Researcher: The target is the transcriptional regulator SlyA from Alphaproteobacteria.

Target sequence: MQCKFMKANQRREFGFRLVGLSRRWRHYVDEGVAAAGLSDATWAPLFHLHRAGGGLLQKELAARIGLDGSSLVRLLDILEGLGLLQRHTEADDRRAKRLYLTSAGTERVQEIMGRLVPLENDLLQDLGDAEIAVVLSAFEKIEARIRGGCEPDGC

Starting minibinder sequence: SPGAAAVDESLLDPEERRALRRQYRDHAKFARILAPNLSNPEFQEYIRNHPELALRLLELFRGRVHPEDEEALRAIDEVEAAARAAL

All structures and binding outcomes here are computed rather than measured.

Does the binder's Y46F mutant hold on to the target more tightly?

Modeller: Seemingly not; its predicted grip loosens. Binder Tyr46, in helix 2, lies against target Gln110 and Gly114 and hydrogen-bonds to the Gln110 backbone. Phenylalanine keeps the ring but lacks the hydroxyl. The mutant cannot be placed reliably, but losing that bond is the likely cost. The starting design remains the baseline.

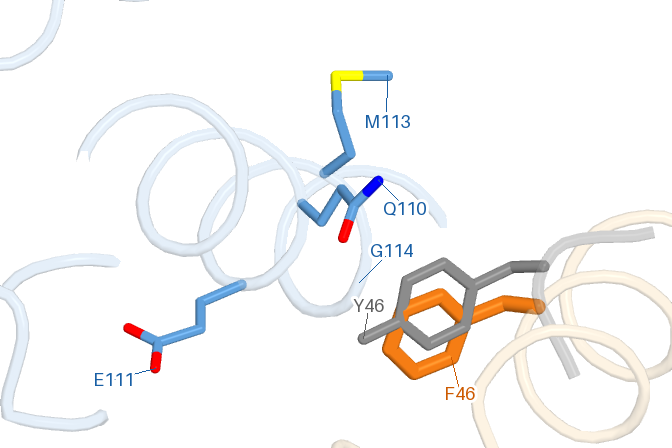
Y46F beside target Gln110 and Gly114, with the old side chain gray, the new one orange and target residues blue. Dashes in these pictures mark polar contacts in a single prediction; the text goes by what most predictions agree on, which may be fewer bonds.

Researcher: Any binding penalty from R56D?

Modeller: Yes, a predicted penalty. Arg56, in binder helix 3, forms salt bridges with target Glu107 and Glu111. Aspartate's position is uncertain, but its negative charge probably turns attraction into repulsion.

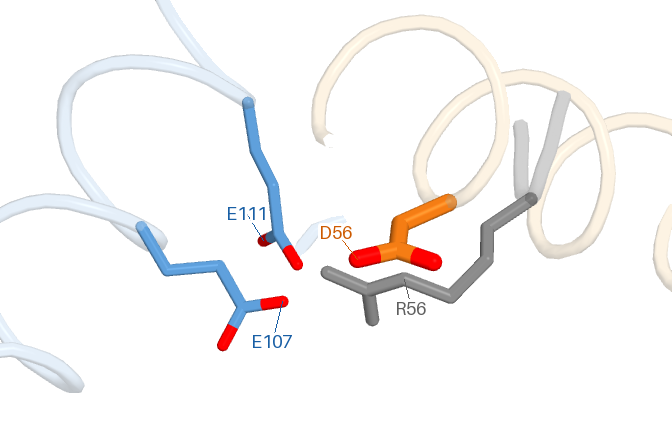
R56D with target Glu107 and Glu111.

Researcher: How does Y46K affect recognition of the target?

Modeller: Recognition is predicted to suffer. Lysine puts a flexible, charged chain where tyrosine's ring meets target Gln110 and Gly114. No dependable arrangement emerges, though lysine presumably matches neither the flat packing nor the geometry of the backbone bond.

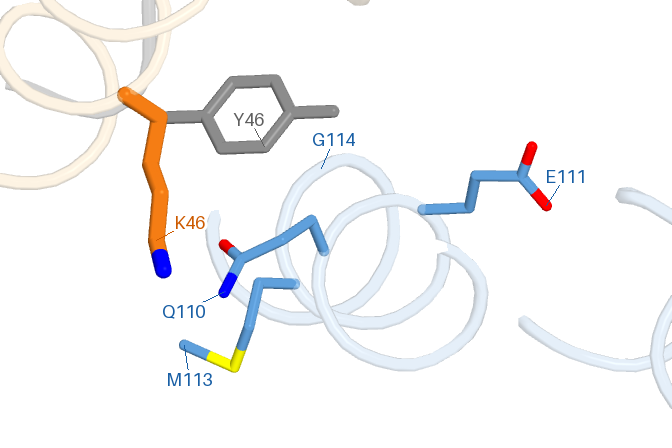
Y46K overlaid on the baseline pose, near target Gln110 and Gly114.

Researcher: Does F30N+Y46T+L53T retain, exceed or fall short of the baseline's binding?

Modeller: It falls short in the prediction. Besides replacing Tyr46, it removes binder Phe30 from target Arg115 and Leu119, and binder Leu53 from target Glu107 and Gln110. Smaller polar side chains plausibly cover this helix less well, but their contacts are unresolved and the blame cannot be divided.

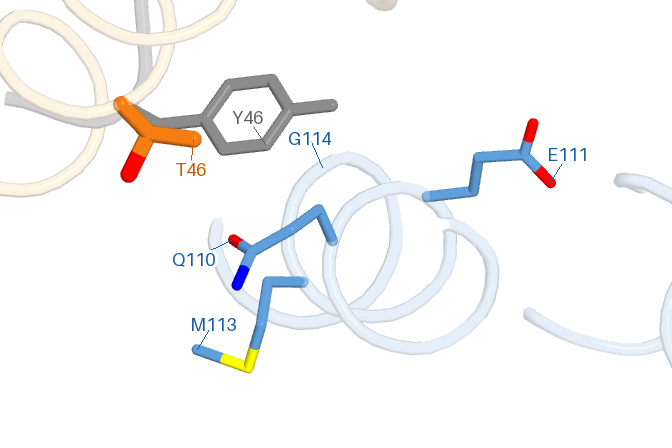
Y46T from this mutant, overlaid on the baseline pose near target Gln110 and Gly114.

Researcher: Does Y46L leave binding better or worse?

Modeller: Worse, as modelled. Leucine is hydrophobic, but cannot reproduce tyrosine's hydrogen bond to target Gln110 or its flat face over Gly114. Its placement is unclear; the inference is that hydrophobicity alone is insufficient here.

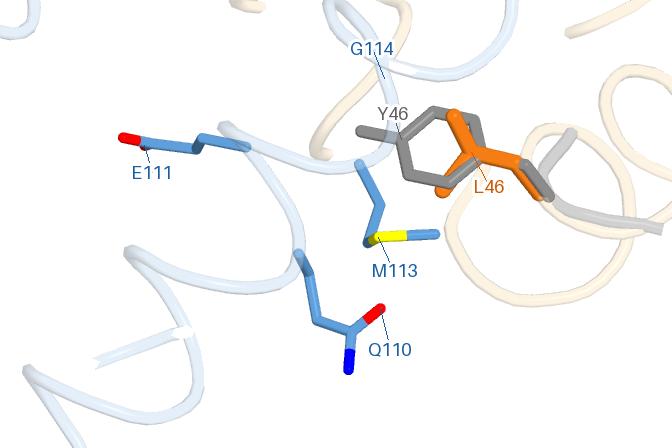
Y46L superimposed on the baseline pose, beside target Gln110 and Gly114.

Researcher: Pick the word for binding with L57M: stronger or weaker?

Modeller: Stronger, by prediction, so L57M joins the baseline. Both side chains reach from binder helix 3 to target Arg115. Unbranched, flexible methionine may fit better along the arginine's hydrocarbon stem, though the unchanged partner leaves the gain unexplained.

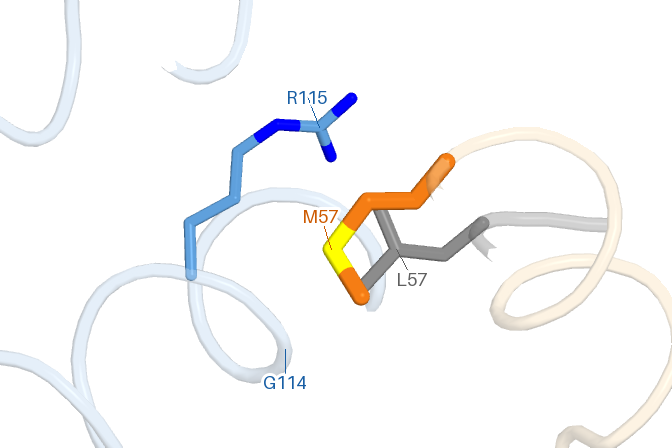
L57M with target Gly114 and Arg115.

Researcher: Does the F43W mutant grip more tightly than this new baseline?

Modeller: Seemingly not; its computed grip loosens sharply. Phe43, in binder helix 2, rests on target Pro118, and aromatic rings pair well with proline. Tryptophan's larger ring system may not fit, although there is no trustworthy structure to confirm crowding.

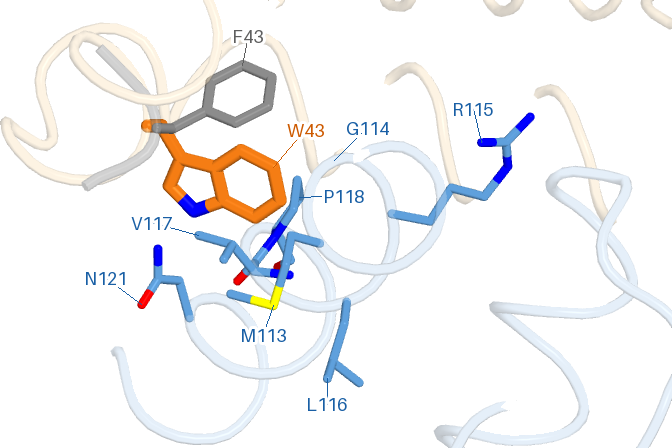
F43W overlaid on the baseline pose, near target Gly114, Val117 and Pro118.

Researcher: Is there a binding penalty for Y46Q?

Modeller: Yes, a large one is predicted. Glutamine can form hydrogen bonds, but is shorter than tyrosine and has no ring to lay over target Gly114. Its contacts are uncertain, yet the series suggests this position needs ring and hydroxyl together.

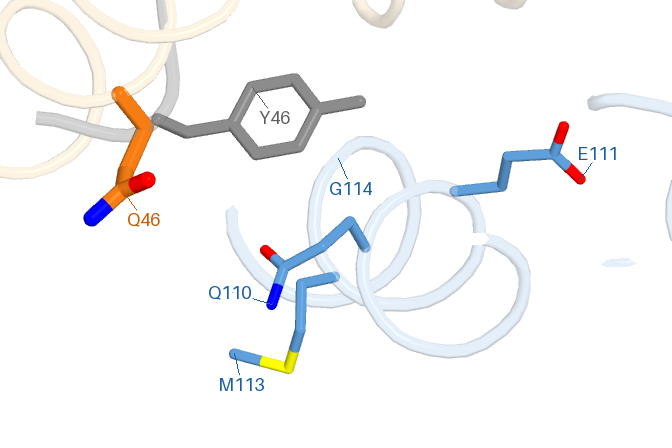
Y46Q laid onto the baseline pose, beside target Gln110 and Gly114.

Researcher: Help me understand what F30A does to recognition.

Modeller: Modelled recognition suffers. In the baseline, Phe30 of binder helix 1 sits among target Ala36, Arg115 and Leu119, spanning two helices. Alanine only grazes Arg115, probably leaving a gap. At target Asn121, binder Asn37 gains packing while binder Asn40 loses its hydrogen bond.

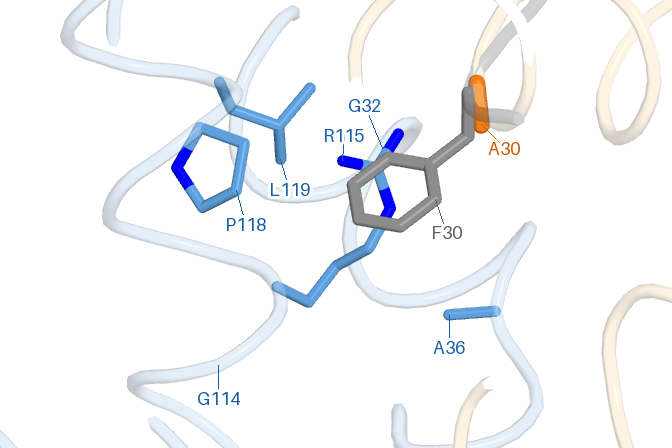
F30A with target Ala36, Arg115 and Leu119.

Researcher: Does Y46Q+M57W+F61M match, exceed or fall short of the baseline?

Modeller: Its expected binding falls far short. In the baseline, binder Met57 meets target Arg115 and binder Phe61 meets target Ala36; where their replacements sit is unclear. Y46Q is very damaging alone, so this says little about the other changes.

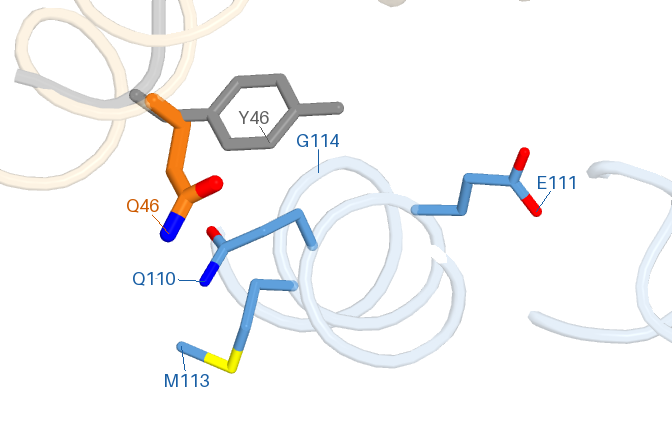
Y46Q from this combination, overlaid on the baseline pose near target Gln110 and Gly114.

Researcher: Is binding better or worse with D26Y+H27S+Y46S?

Modeller: Far worse, in the prediction. Binder Asp26 and His27 both touch target Ala35, with His27 hydrogen-bonding to its backbone. The mutant has no settled placement. Losing Tyr46 is a plausible cause, but the helix 1 changes could contribute.

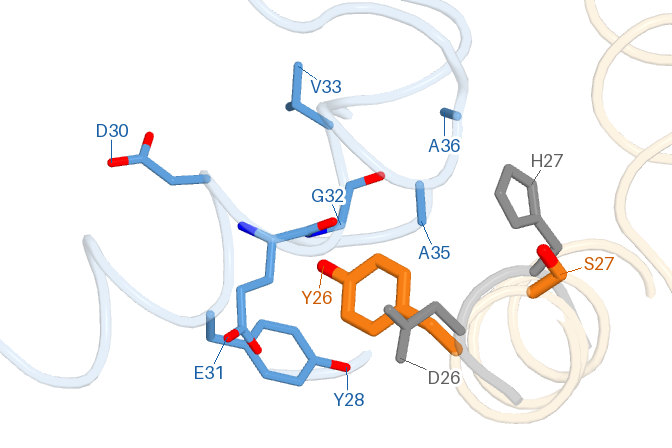
D26Y+H27S from this mutant, overlaid on the baseline pose near target Glu31 and Ala35.

Researcher: Stronger or weaker for F43S+M57Y+F61S?

Modeller: Much weaker, as computed. The serines remove aromatic rings that cover target Pro118 and Ala36, while a rigid tyrosine replaces methionine beside target Arg115. Lost packing or crowding could be responsible, but the geometry is too doubtful to say.

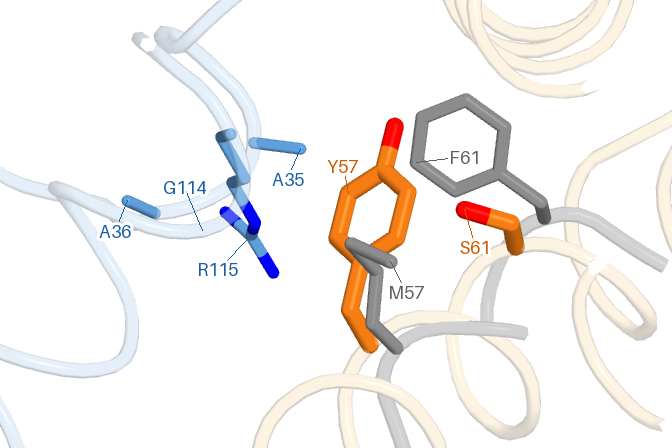
M57Y+F61S from this mutant, with target Ala36, Gly114 and Arg115.

Researcher: Does H27F+H50S+M57Y hold the target more firmly?

Modeller: Seemingly not; its predicted hold is far looser. It replaces binder His27, which bonds to the backbone of target Ala35, and binder loop residue His50, which bonds to target Gln110. The new contacts cannot be read reliably. Both mutants containing M57Y fare badly, but neither isolates it.

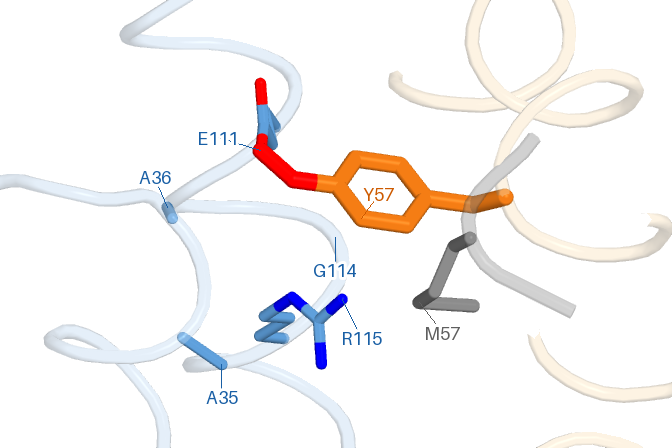
M57Y from this mutant, with target Glu111, Gly114 and Arg115.

Researcher: Any penalty from P36R?

Modeller: None; it is a predicted bonus. Pro36, in binder helix 1, makes no consistent contact, whereas arginine reaches target Asp122 and forms a salt bridge. That pairing probably explains the gain, though removing proline might also help the helix. The baseline now carries P36R+L57M.

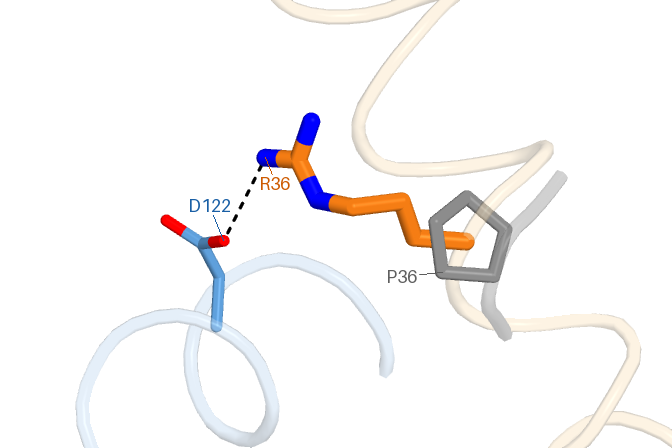
P36R with target Asp122.

Researcher: What happens to recognition with K29W+I33F+N37V?

Modeller: It is expected to suffer badly. Binder Lys29 only brushes target Tyr28, but binder Ile33 nestles against target Pro118, Leu119 and Asp122. Binder Asn37 hydrogen-bonds to target Asn121 and the Pro118 backbone. Valine's side chain cannot make those bonds, and the aromatics may be too bulky. With no credible arrangement, the causes remain entangled.

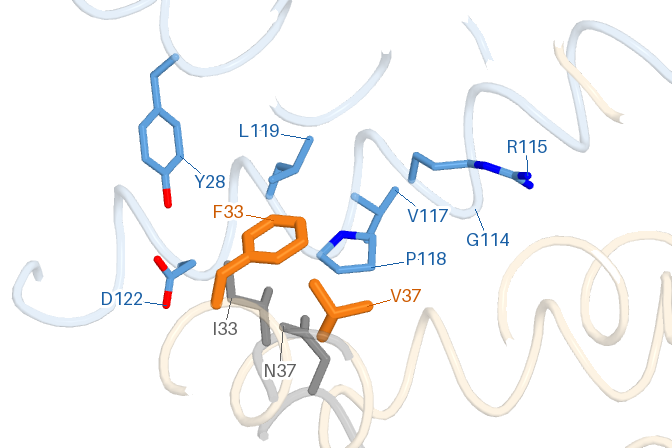
I33F+N37V from this mutant, overlaid on the baseline pose near target Pro118, Leu119 and Asp122.

Researcher: Does N37I alone retain, exceed or fall short of the baseline's binding?

Modeller: It is predicted to fall far short. Isoleucine lacks the amide that bonds to target Pro118 and Asn121. Its own contacts are undetermined, but it may leave those polar groups without a partner, and its branching may fit poorly.

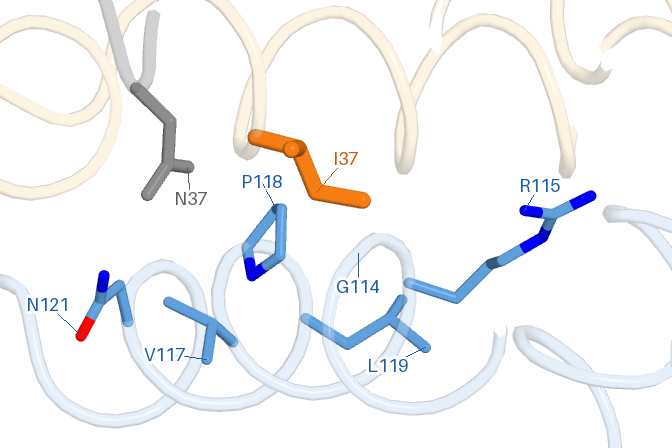
N37I superimposed on the baseline pose, beside target Pro118 and Asn121.

Researcher: Tell me whether D26L+H27A+F61V leaves binding better or worse.

Modeller: Better, as modelled, and all three changes enter the baseline. Binder Asp26 only skims target Ala35 in the previous baseline, whereas Leu26 lies against target Glu31. Binder Ala27 gives up histidine's bond to Ala35, and binder Val61 keeps the contact with target Ala36.

Elsewhere, binder Arg22 gains a salt bridge to target Glu31, and binder Lys29 and Met57 settle against target Tyr28 and Gly114, respectively. Binder Asn40 loses its hydrogen bond to target Asn121. Removing a negative charge near Glu31 and trimming bulk may allow closer seating, but no single change can take the credit.

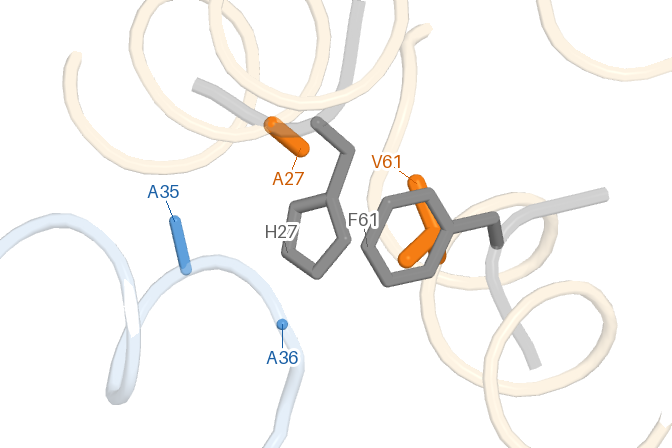
H27A+F61V from this mutant, with target Ala35 and Ala36.

Researcher: Which word fits binding with K29R: stronger or weaker?

Modeller: Neither; predicted binding is about equal. Lysine and arginine both lean on target Tyr28, so either long, positive side chain seems adequate. The baseline keeps Lys29.

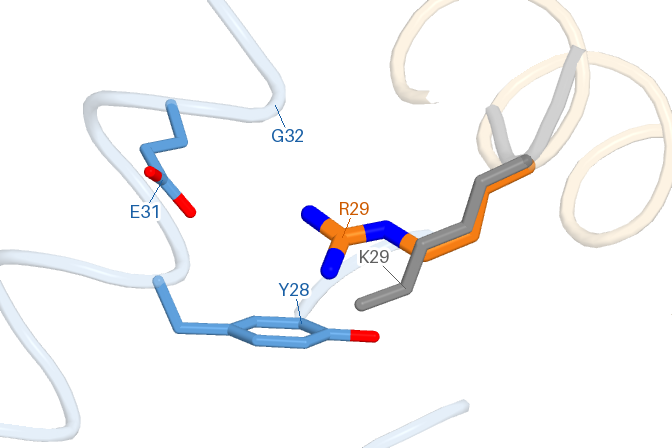
K29R with target Tyr28, Glu31 and Gly32.

Researcher: Which design ranks best overall?

Modeller: The one carrying D26L+H27A+P36R+L57M+F61V. Its predicted binding is far better than the starting design's, and its interface is modelled with confidence.

Its sequence: SPGAAAVDESLLDPEERRALRRQYRLAAKFARILARNLSNPEFQEYIRNHPELALRMLELVRGRVHPEDEEALRAIDEVEAAARAAL

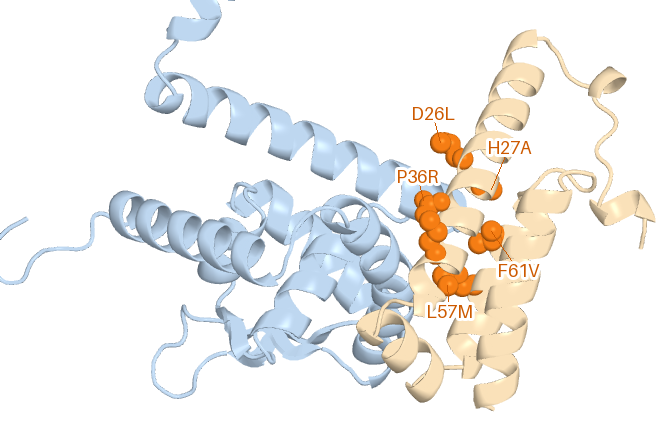
The whole final complex, with the target pale blue, the binder pale orange and side chains that differ from the start as orange spheres.

Researcher: What does this target want from a binder?

Modeller: The predictions favor close packing along the target helix from Glu107 to Asp122, secured by well-placed polar groups. Binder position 46 prefers tyrosine, whose ring covers target Gly114 while its hydroxyl reaches the Gln110 backbone. Around target Pro118, the favored design has binder Phe43, Ile33 and Leu34 for packing and Asn37 for hydrogen bonds. Beside target Arg115, the binder does better with a large ring at 30, and with methionine rather than leucine at 57.

Positive charge is favored at both ends of that stretch, with binder Arg56 facing target Glu107 and binder Arg36 facing target Asp122. Against the target helix bearing Glu31 and Ala36, binder Leu26, Ala27 and Val61 are favored as a set, while position 29 accepts lysine or arginine.

The predictions argue against replacing binder Tyr46, even with phenylalanine, enlarging Phe43 to tryptophan, shrinking Phe30, putting a branched hydrophobic residue at 37, or placing an acidic one at 56.